Designing a minibinder against a bacterial EthD domain-containing protein

The site on this bacterial EthD domain-containing protein poses a problem of mixed chemistry. Its helices present valine, leucine, proline and tyrosine among acidic and basic side chains, with a short loop at one edge. A binder has to cover the nonpolar surface while accommodating charges of both signs that lie close together.

Target sequence: MIKSIAMMKRKPGISHEEFVRYYEEVHAPLGLKHFPFARYVRNFVKPIPGQEEPPFDVITEFWFANEDDHRKALEFNATPAAKIFREDEDRFMDSSKTVGYLVDERESKILR

Starting binder, 77 residues: MSLTDFEQFMSYLQEMYSLLFKLRKKDGGEARDAIIAKIDAARGGFSQYLMSPDDMTDEALAEVRALVEEARRVLAQ

Here is the predicted structure of the unmutated complex.
């Protein structure tokens, strides 16, 4: 498994609720159509009373089954279809605040 | 469905959300509240066509177009 994460902030003037709905109703389906994800998870940040405005509205996790699928996803970014997906991000995200990482995931087994 | 029809559907769908966002910023009004309610009722059903474009119908395209046209009219008031 190859895993990456991205953190994204909603566009100024869009509510968190509309950001969630647009992501789930438009952007995530486009992602599923165009990328060979093994798993695709959006973690929307929940407000905590008394906490300052979070720097991100979502932490998105992407999994690819192997290096070949990950390479295909990177190669997709050079295609006209990738432009459609990146332009869709600009409709609801502040792209200047997007941060992404390739990660080495470590998971504990919980035996109960 | 042709590729051109899917591109039109996508364009209308994306505009529908852009207009919805603008409508929610406006002060209340009967026409504004009515189109917001129509969009909210319909929007969940459009996602399936993004994942399965071959299932998209002329009726679905006409529906999203009609929502956009109404939203444009309301914002122009």
């Amino acid at each position: 498994m190859i895993k990456s994460i991205a953190m994204m902030k909603r566009k100024p003037g869009i509510s968190h609720e509309e950001f969630v709905r647009y992501y789930e109703e438009v952007h995530a389906p486009l992602g599923l159509k165009h990328f060979p994800f093994a798993r695709y998870v959006r973690n929307f940040v929940k407000p905590i009373p008394g906490q300052e405005e979070p720097p991100f509205d979502v932490i998105t996790e992407f999994w690819f089954a192997n290096e070949d699928d990950h390479r295909k996803a990177l190669e997709f970014n050079a295609t006209p279809a990738a432009k459609i997906f990146r332009e869709d991000e600009d409709r609801f995200m502040d792209s200047s605040k997007t941060v992404g990482y390739l990660v080495d995931e470590r998971e504990s087994k919980i035996l109960r | 469905m042709s590729l051109t029809d899917f591109e039109q559907f996508m364009s209308y769908l994306q505009e529908m959300y852009s207009l919805l966002f603008k409508l929610r910023k406006k002060d209340g009004g009967e026409a504004r509240d009515a189109i917001i309610a129509k969009i909210d009722a319909a929007r969940g059903g459009f996602s399936q066509y993004l994942m399965s474009p071959d299932d998209m119908t002329d009726e679905a395209l006409a529906e999203v177009r009609a929502l956009v046209e109404e939203a444009r009219r309301v914002l122009a008031q």

The binder meets the site mainly through its first two helices. Each variant is made from, and compared with, the best design so far, called the parent. Mutations always refer to the binder. All structures and binding outcomes here are computational predictions, and none has been measured.

1. L20M+F21Y+K25Y alters three residues in helix 1. Binder Leu20 grazes target Glu18, while binder Phe21 and Lys25 rest against the target's loop, at Ile14 and Gly13 respectively. The calculation disfavors the variant, and it yields no reliable bound structure. The loop may not suit two tyrosines, with their rigid rings and polar hydroxyls, but the three mutations cannot be judged separately.

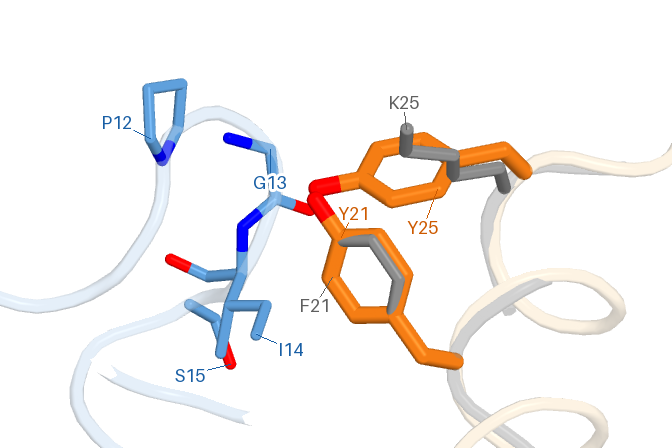
F21Y and K25Y, overlaid on the parent's pose near target Gly13 and Ile14, with old side chains in gray, new ones in orange and target residues in blue. In every panel, a dashed line is a polar contact in that particular model; the discussion ignores those that don't recur across predictions.

2. L13M+Y17K+R24M reaches the middle of the site. Binder Leu13 sits against target Val26, and binder Tyr17 lies on target Tyr22 and Val26 while hydrogen bonding to Glu25. The binder's Arg24 forms a salt bridge with target Glu18, close to the like charge of Arg21. This combination is strongly disfavored, with no dependable placement on the target. Giving up both an aromatic ring and a salt bridge is a plausible cause.

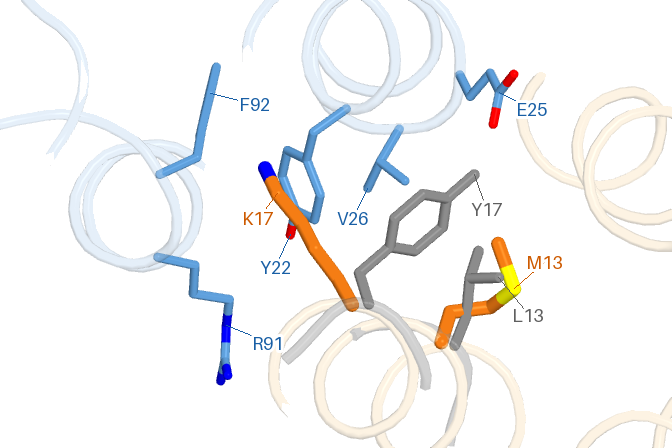
Y17K and L13M, overlaid on the parent's pose near target Tyr22, Glu25 and Val26.

3. F21Y+D40Q+L50M spans both helices. Binder Phe21 touches target Ile14, binder Asp40 lies near the similarly charged target Glu18, and binder Leu50 covers target Val26 and Pro29. The calculation goes heavily against the variant, whose binding mode is uncertain. Neutralizing Asp40 should ease repulsion, so any such benefit seems to be outweighed, perhaps by disturbed nonpolar packing.

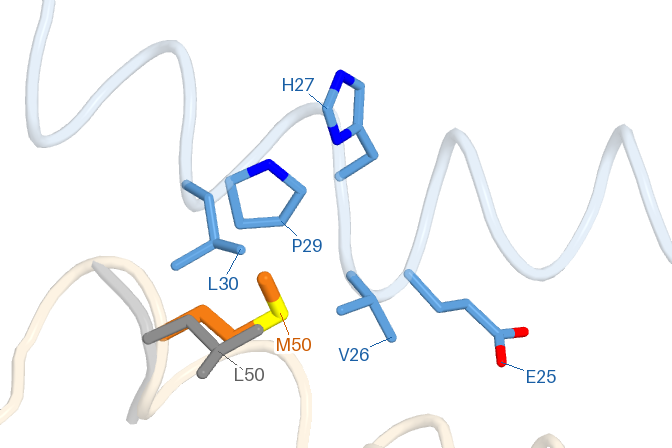
L50M, overlaid on the parent's pose near target Val26, Pro29 and Leu30.

4. L13W replaces the binder leucine that contacts target Val26. On its own, this mutation is strongly disfavored, and the model finds no convincing complex. The likely explanation is size: a space that suits leucine may be unable to hold tryptophan's two rigid rings.

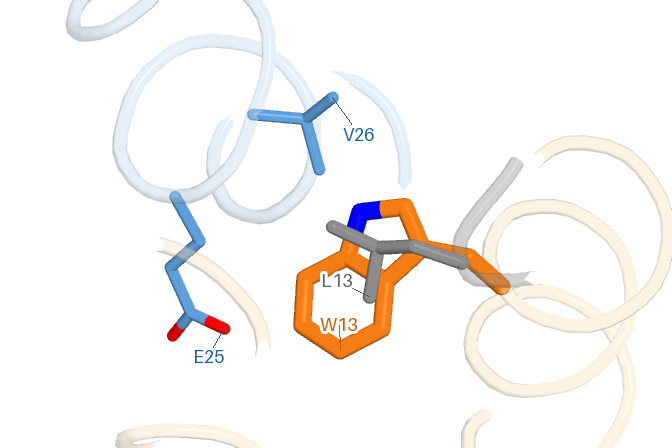
L13W beside target Glu25 and Val26.

5. L13M+D40T+R43K changes the residue on target Val26, the acid near target Glu18, and binder Arg43. That arginine bridges to target Glu18 and Glu25 and lies along Arg21 despite their shared charge. The variant is disfavored by a wide margin and has no trustworthy pose. Lysine keeps the charge but lacks the broad guanidinium group that can engage two carboxylates. That may matter, as may the loss of Leu13.

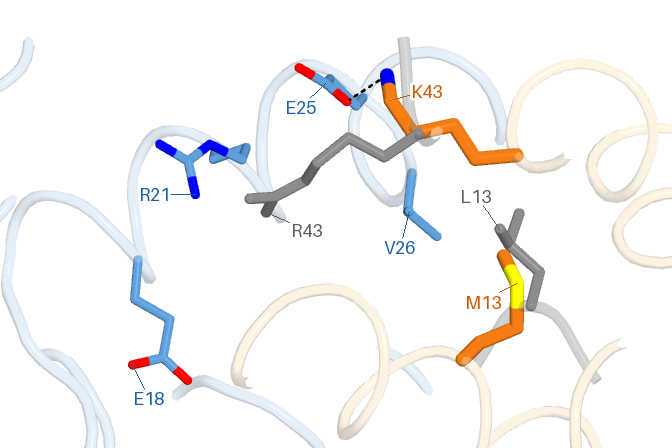
R43K and L13M near target Glu18, Arg21, Glu25 and Val26.

6. T4S+K25R pairs binder Thr4, which has no persistent target contact, with binder Lys25, which rests on target Gly13. The calculation favors this variant, and both mutations pass into the new parent. Binder Arg25 hydrogen bonds to the Gly13 backbone and forms a salt bridge with target Glu18. Meanwhile binder Arg24 lets go of Glu18, and binder Phe21 leaves target Ile14. Since Ser4 stays off the interface, arginine's ability to reach both backbone and carboxylate is the likelier source of the gain, though it is not tested alone.

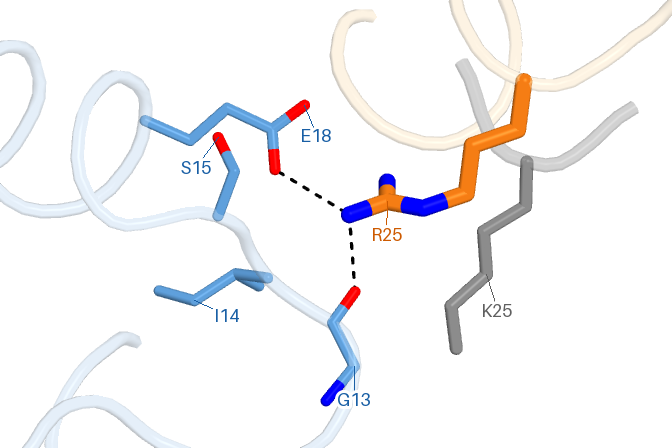
K25R near target Gly13, Ile14, Ser15 and Glu18.

7. R24I removes a binder arginine whose only notable interaction in this parent is its proximity to the positive target Arg21. The mutation is disfavored. The new isoleucine just brushes target Glu18, and the contacts do not explain the loss. Arginine may still feel that glutamate's attraction, or the β-branched isoleucine may suit the helix less well.

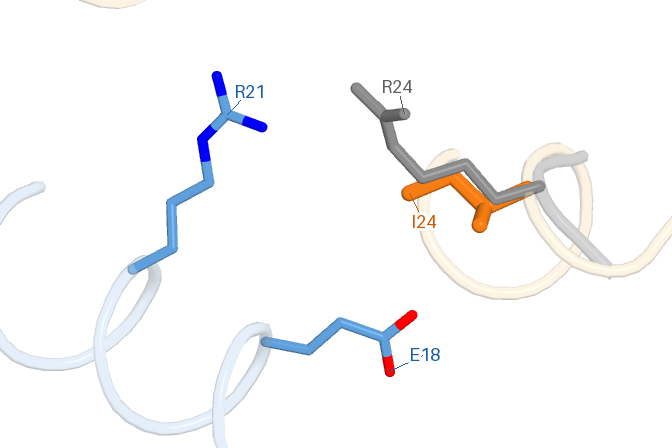
R24I near target Glu18 and Arg21.

8. L13I+Y17L+R25K changes binder Leu13 on target Val26, binder Tyr17 on target Tyr22, Glu25 and Val26, and binder Arg25 at target Gly13 and Glu18. The calculation strongly disfavors the set and cannot place it reliably. Each exchange keeps some of the old character, but isoleucine branches differently, leucine cannot make tyrosine's hydrogen bond, and lysine offers fewer donors than arginine. Any of these could contribute.

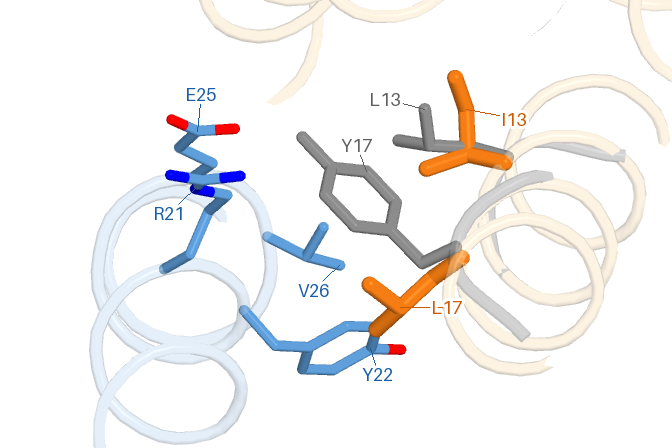
Y17L and L13I, overlaid on the parent's pose near target Tyr22, Glu25 and Val26.

9. R25L+S47H replaces two hydrogen bond donors. Binder Arg25 links target Gly13 and Glu18, while binder Ser47 nestles against target Glu25 and bonds to its backbone. The pair is heavily disfavored, leaving the bound arrangement unresolved. Leucine cannot supply arginine's polar contacts, and histidine may be too large for the close approach that serine makes.

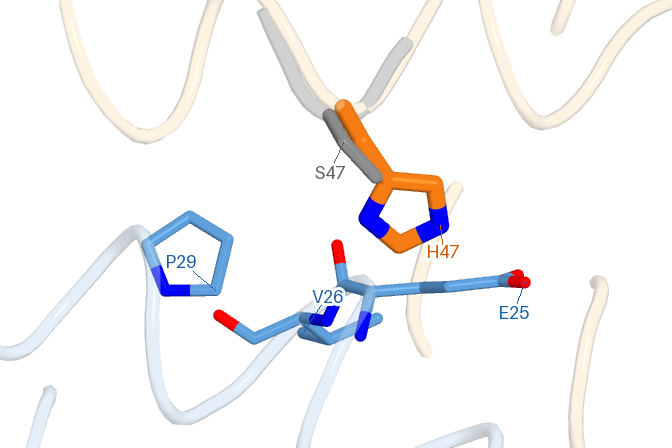
S47H, overlaid on the parent's pose near target Glu25, Val26 and Pro29.

10. F21L+R25W+L50A changes binder Phe21, now lying against target Glu18, together with Arg25 at the target's loop and Leu50 over target Val26 and Pro29. The calculation disfavors it sharply, and no credible pose emerges. Tryptophan cannot form the salt bridge, and the two smaller side chains would cover less of the target, so both ends of the interface may suffer.

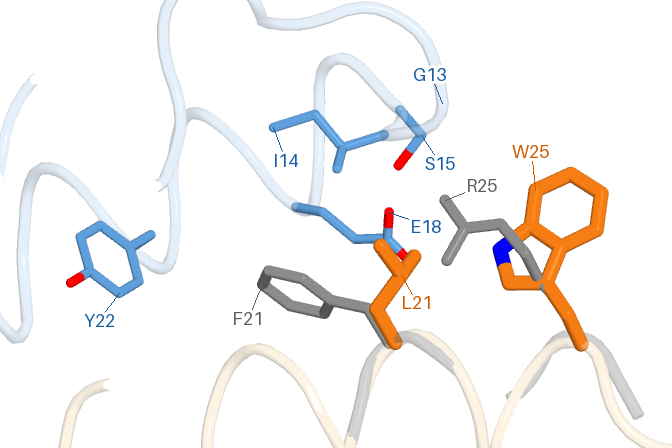
R25W and F21L, overlaid on the parent's pose near target Gly13, Ile14, Glu18 and Tyr22.

11. Y17H exchanges the binder ring that contacts target Tyr22 and Val26 and hydrogen bonds to Glu25. It is disfavored by the calculation. Histidine nevertheless keeps all those interactions, and binder Phe21 gains contact with target Ile14 and Tyr22. The contacts alone therefore give no reason, though a smaller, more polar ring may bury this surface less effectively.

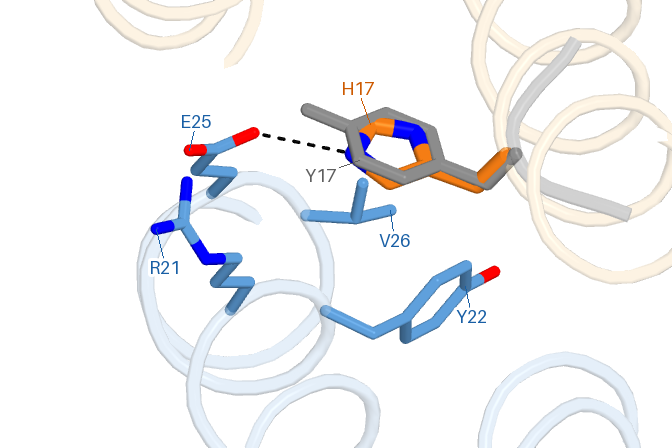
Y17H among target Arg21, Tyr22, Glu25 and Val26.

12. R43S+M51A shortens two residues in helix 2. Binder Arg43 lies along target Arg21 and forms a salt bridge with Glu25, and binder Met51 rests on target Pro29. This variant is strongly disfavored, without a well-defined complex. The short replacements probably reach neither the glutamate nor the proline, and relief from the neighboring positive charge does not appear to compensate.

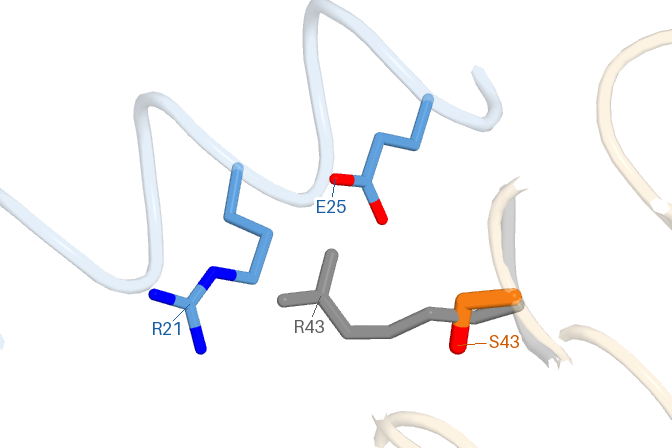
R43S, overlaid on the parent's pose near target Arg21 and Glu25.

13. S18E changes a serine in binder helix 1 that makes no lasting contact with the target. The calculation favors the mutation, and it joins the parent. The binder's new Glu18 forms a salt bridge with target Arg91, and binder Tyr17 now also packs against target Glu25. Glutamate probably helps because it has both the length and the charge to pair with an arginine that serine does not reach.

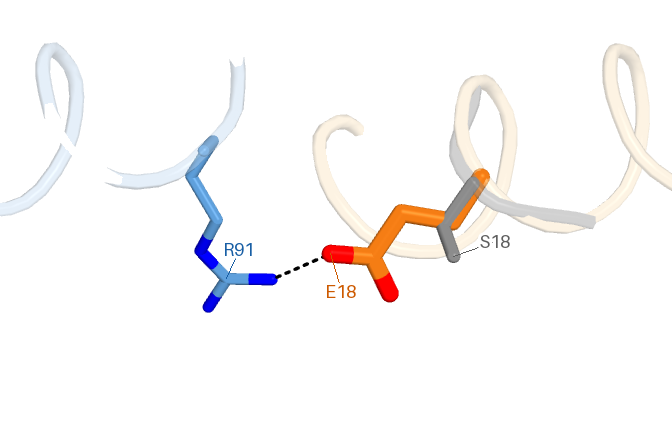
S18E beside target Arg91.

14. M51Y puts an aromatic ring in place of the binder methionine on target Pro29. The variant is disfavored. Tyrosine covers target Pro29 and Leu32, binder Phe21 gains target Ile14 and Tyr22, and binder Arg24 recovers its salt bridge with target Glu18. However, binder Tyr17 loses contact with target Arg21, and binder Pro53 with target Lys33. The interface seems to shift, but these exchanges do not clearly account for the result.

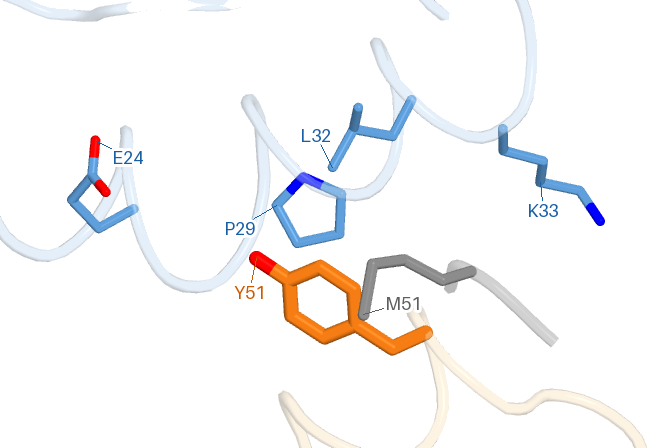
M51Y near target Glu24, Pro29, Leu32 and Lys33.

15. Q14V+E18F+R43K changes three polar residues. Binder Gln14 hydrogen bonds to target Asp88 and Arg91, binder Glu18 pairs with Arg91, and binder Arg43 contacts target Arg21 and Glu25. The calculation disfavors this by a large margin. Valine and phenylalanine both pack on target Arg91, the latter also reaching Ile14 and Tyr22, but the hydrogen bonds and salt bridge there are gone. Lysine keeps the bridge to target Glu25, while it and binder Tyr17 no longer pack on Arg21. Covering Asp88 and Arg91 without polar partners is a likely cost.

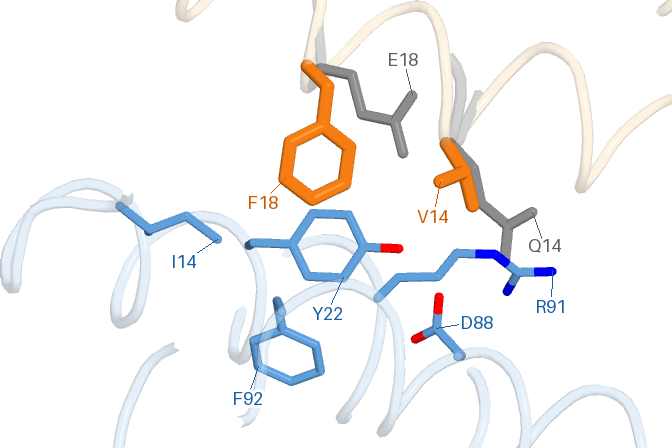
Q14V and E18F near target Ile14, Tyr22, Asp88 and Arg91.

16. G28P+M51Y combines a change at binder Gly28, a loop residue with no stable target contact, with replacement of Met51 on target Pro29. The pair is disfavored. The new proline stays off the target, and the tyrosine touches only Pro29. Binder Phe21 and Glu18 gain some packing, but binder Gln14 loses its hydrogen bond to target Arg91, and binder Tyr17 leaves target Arg21. Since M51Y is also disfavored alone, the proline cannot be singled out.

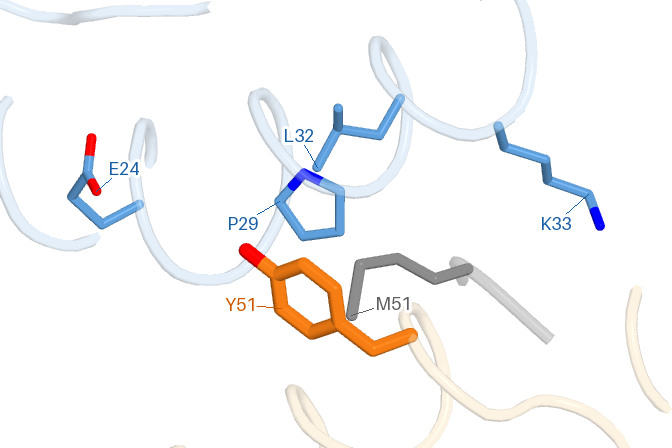
M51Y near target Glu24, Pro29, Leu32 and Lys33.

17. M10I+M51Y+M56F replaces three binder methionines. Met10 only skims target Val26, Leu30 and Asp88, Met51 rests on target Pro29, and Met56, in a loop, has no regular target contact. This combination is favored by the calculation and becomes the parent. Binder Ile10 packs against target Leu30, while binder Tyr51 covers target Pro29 and Leu32 and now hydrogen bonds to the Glu24 backbone. Binder Phe56 stays off the interface, Phe21 gains target Ile14 and Tyr22, and Pro53 loses target Lys33. Given the result for M51Y alone, one or both accompanying mutations must matter, perhaps by seating the helices so that the tyrosine's hydroxyl finds a partner.

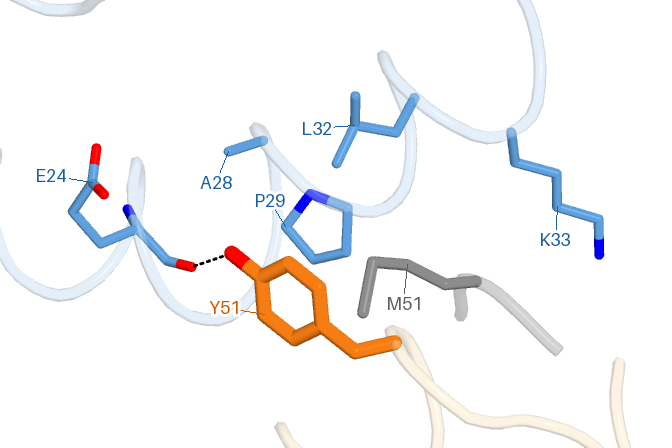
M51Y near target Glu24, Ala28, Pro29, Leu32 and Lys33.

Variant 17 is the best design overall, carrying T4S+M10I+S18E+K25R+M51Y+M56F. The calculation favors it far above the starting binder and predicts its interface with confidence.

Final binder: MSLSDFEQFISYLQEMYELLFKLRRKDGGEARDAIIAKIDAARGGFSQYLYSPDDFTDEALAEVRALVEEARRVLAQ

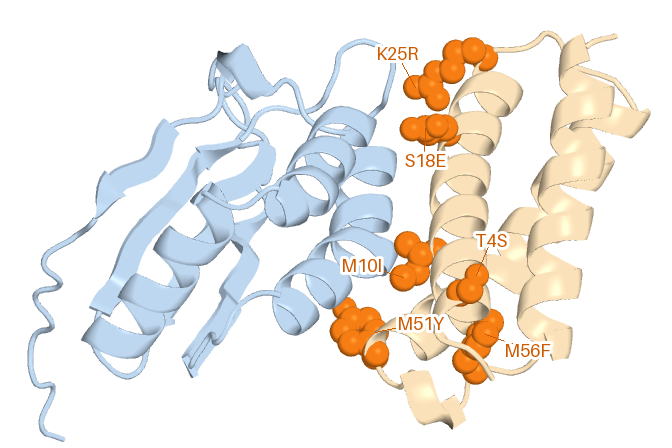
The final complex, with the target in pale blue, the binder in pale orange and side chains that differ from the start as orange spheres.

For this target, the predictions favor a closely fitted nonpolar center. Binder Leu13 and Leu50 cover target Val26 and Pro29, and binder Tyr17 lies on target Tyr22 and Val26 while bonding to Glu25. Binder Ile10 and Phe21 extend the packing to target Leu30 and Ile14. Tyrosine at binder position 51 is favored only alongside Ile10 and Phe56.

Around that center, the predictions favor matched polar partners: binder Gln14 and Glu18 for target Asp88 and Arg91, binder Arg24 and Arg25 for target Glu18 and the nearby Gly13 backbone, and binder Arg43 and the small Ser47 for target Glu25. The clearest choices to avoid, each tested alone, are tryptophan at binder position 13, histidine at 17 and isoleucine at 24. Combinations that shorten helix 2 contacts or trade polar partners for hydrophobic bulk are also disfavored, although the share of each mutation remains uncertain.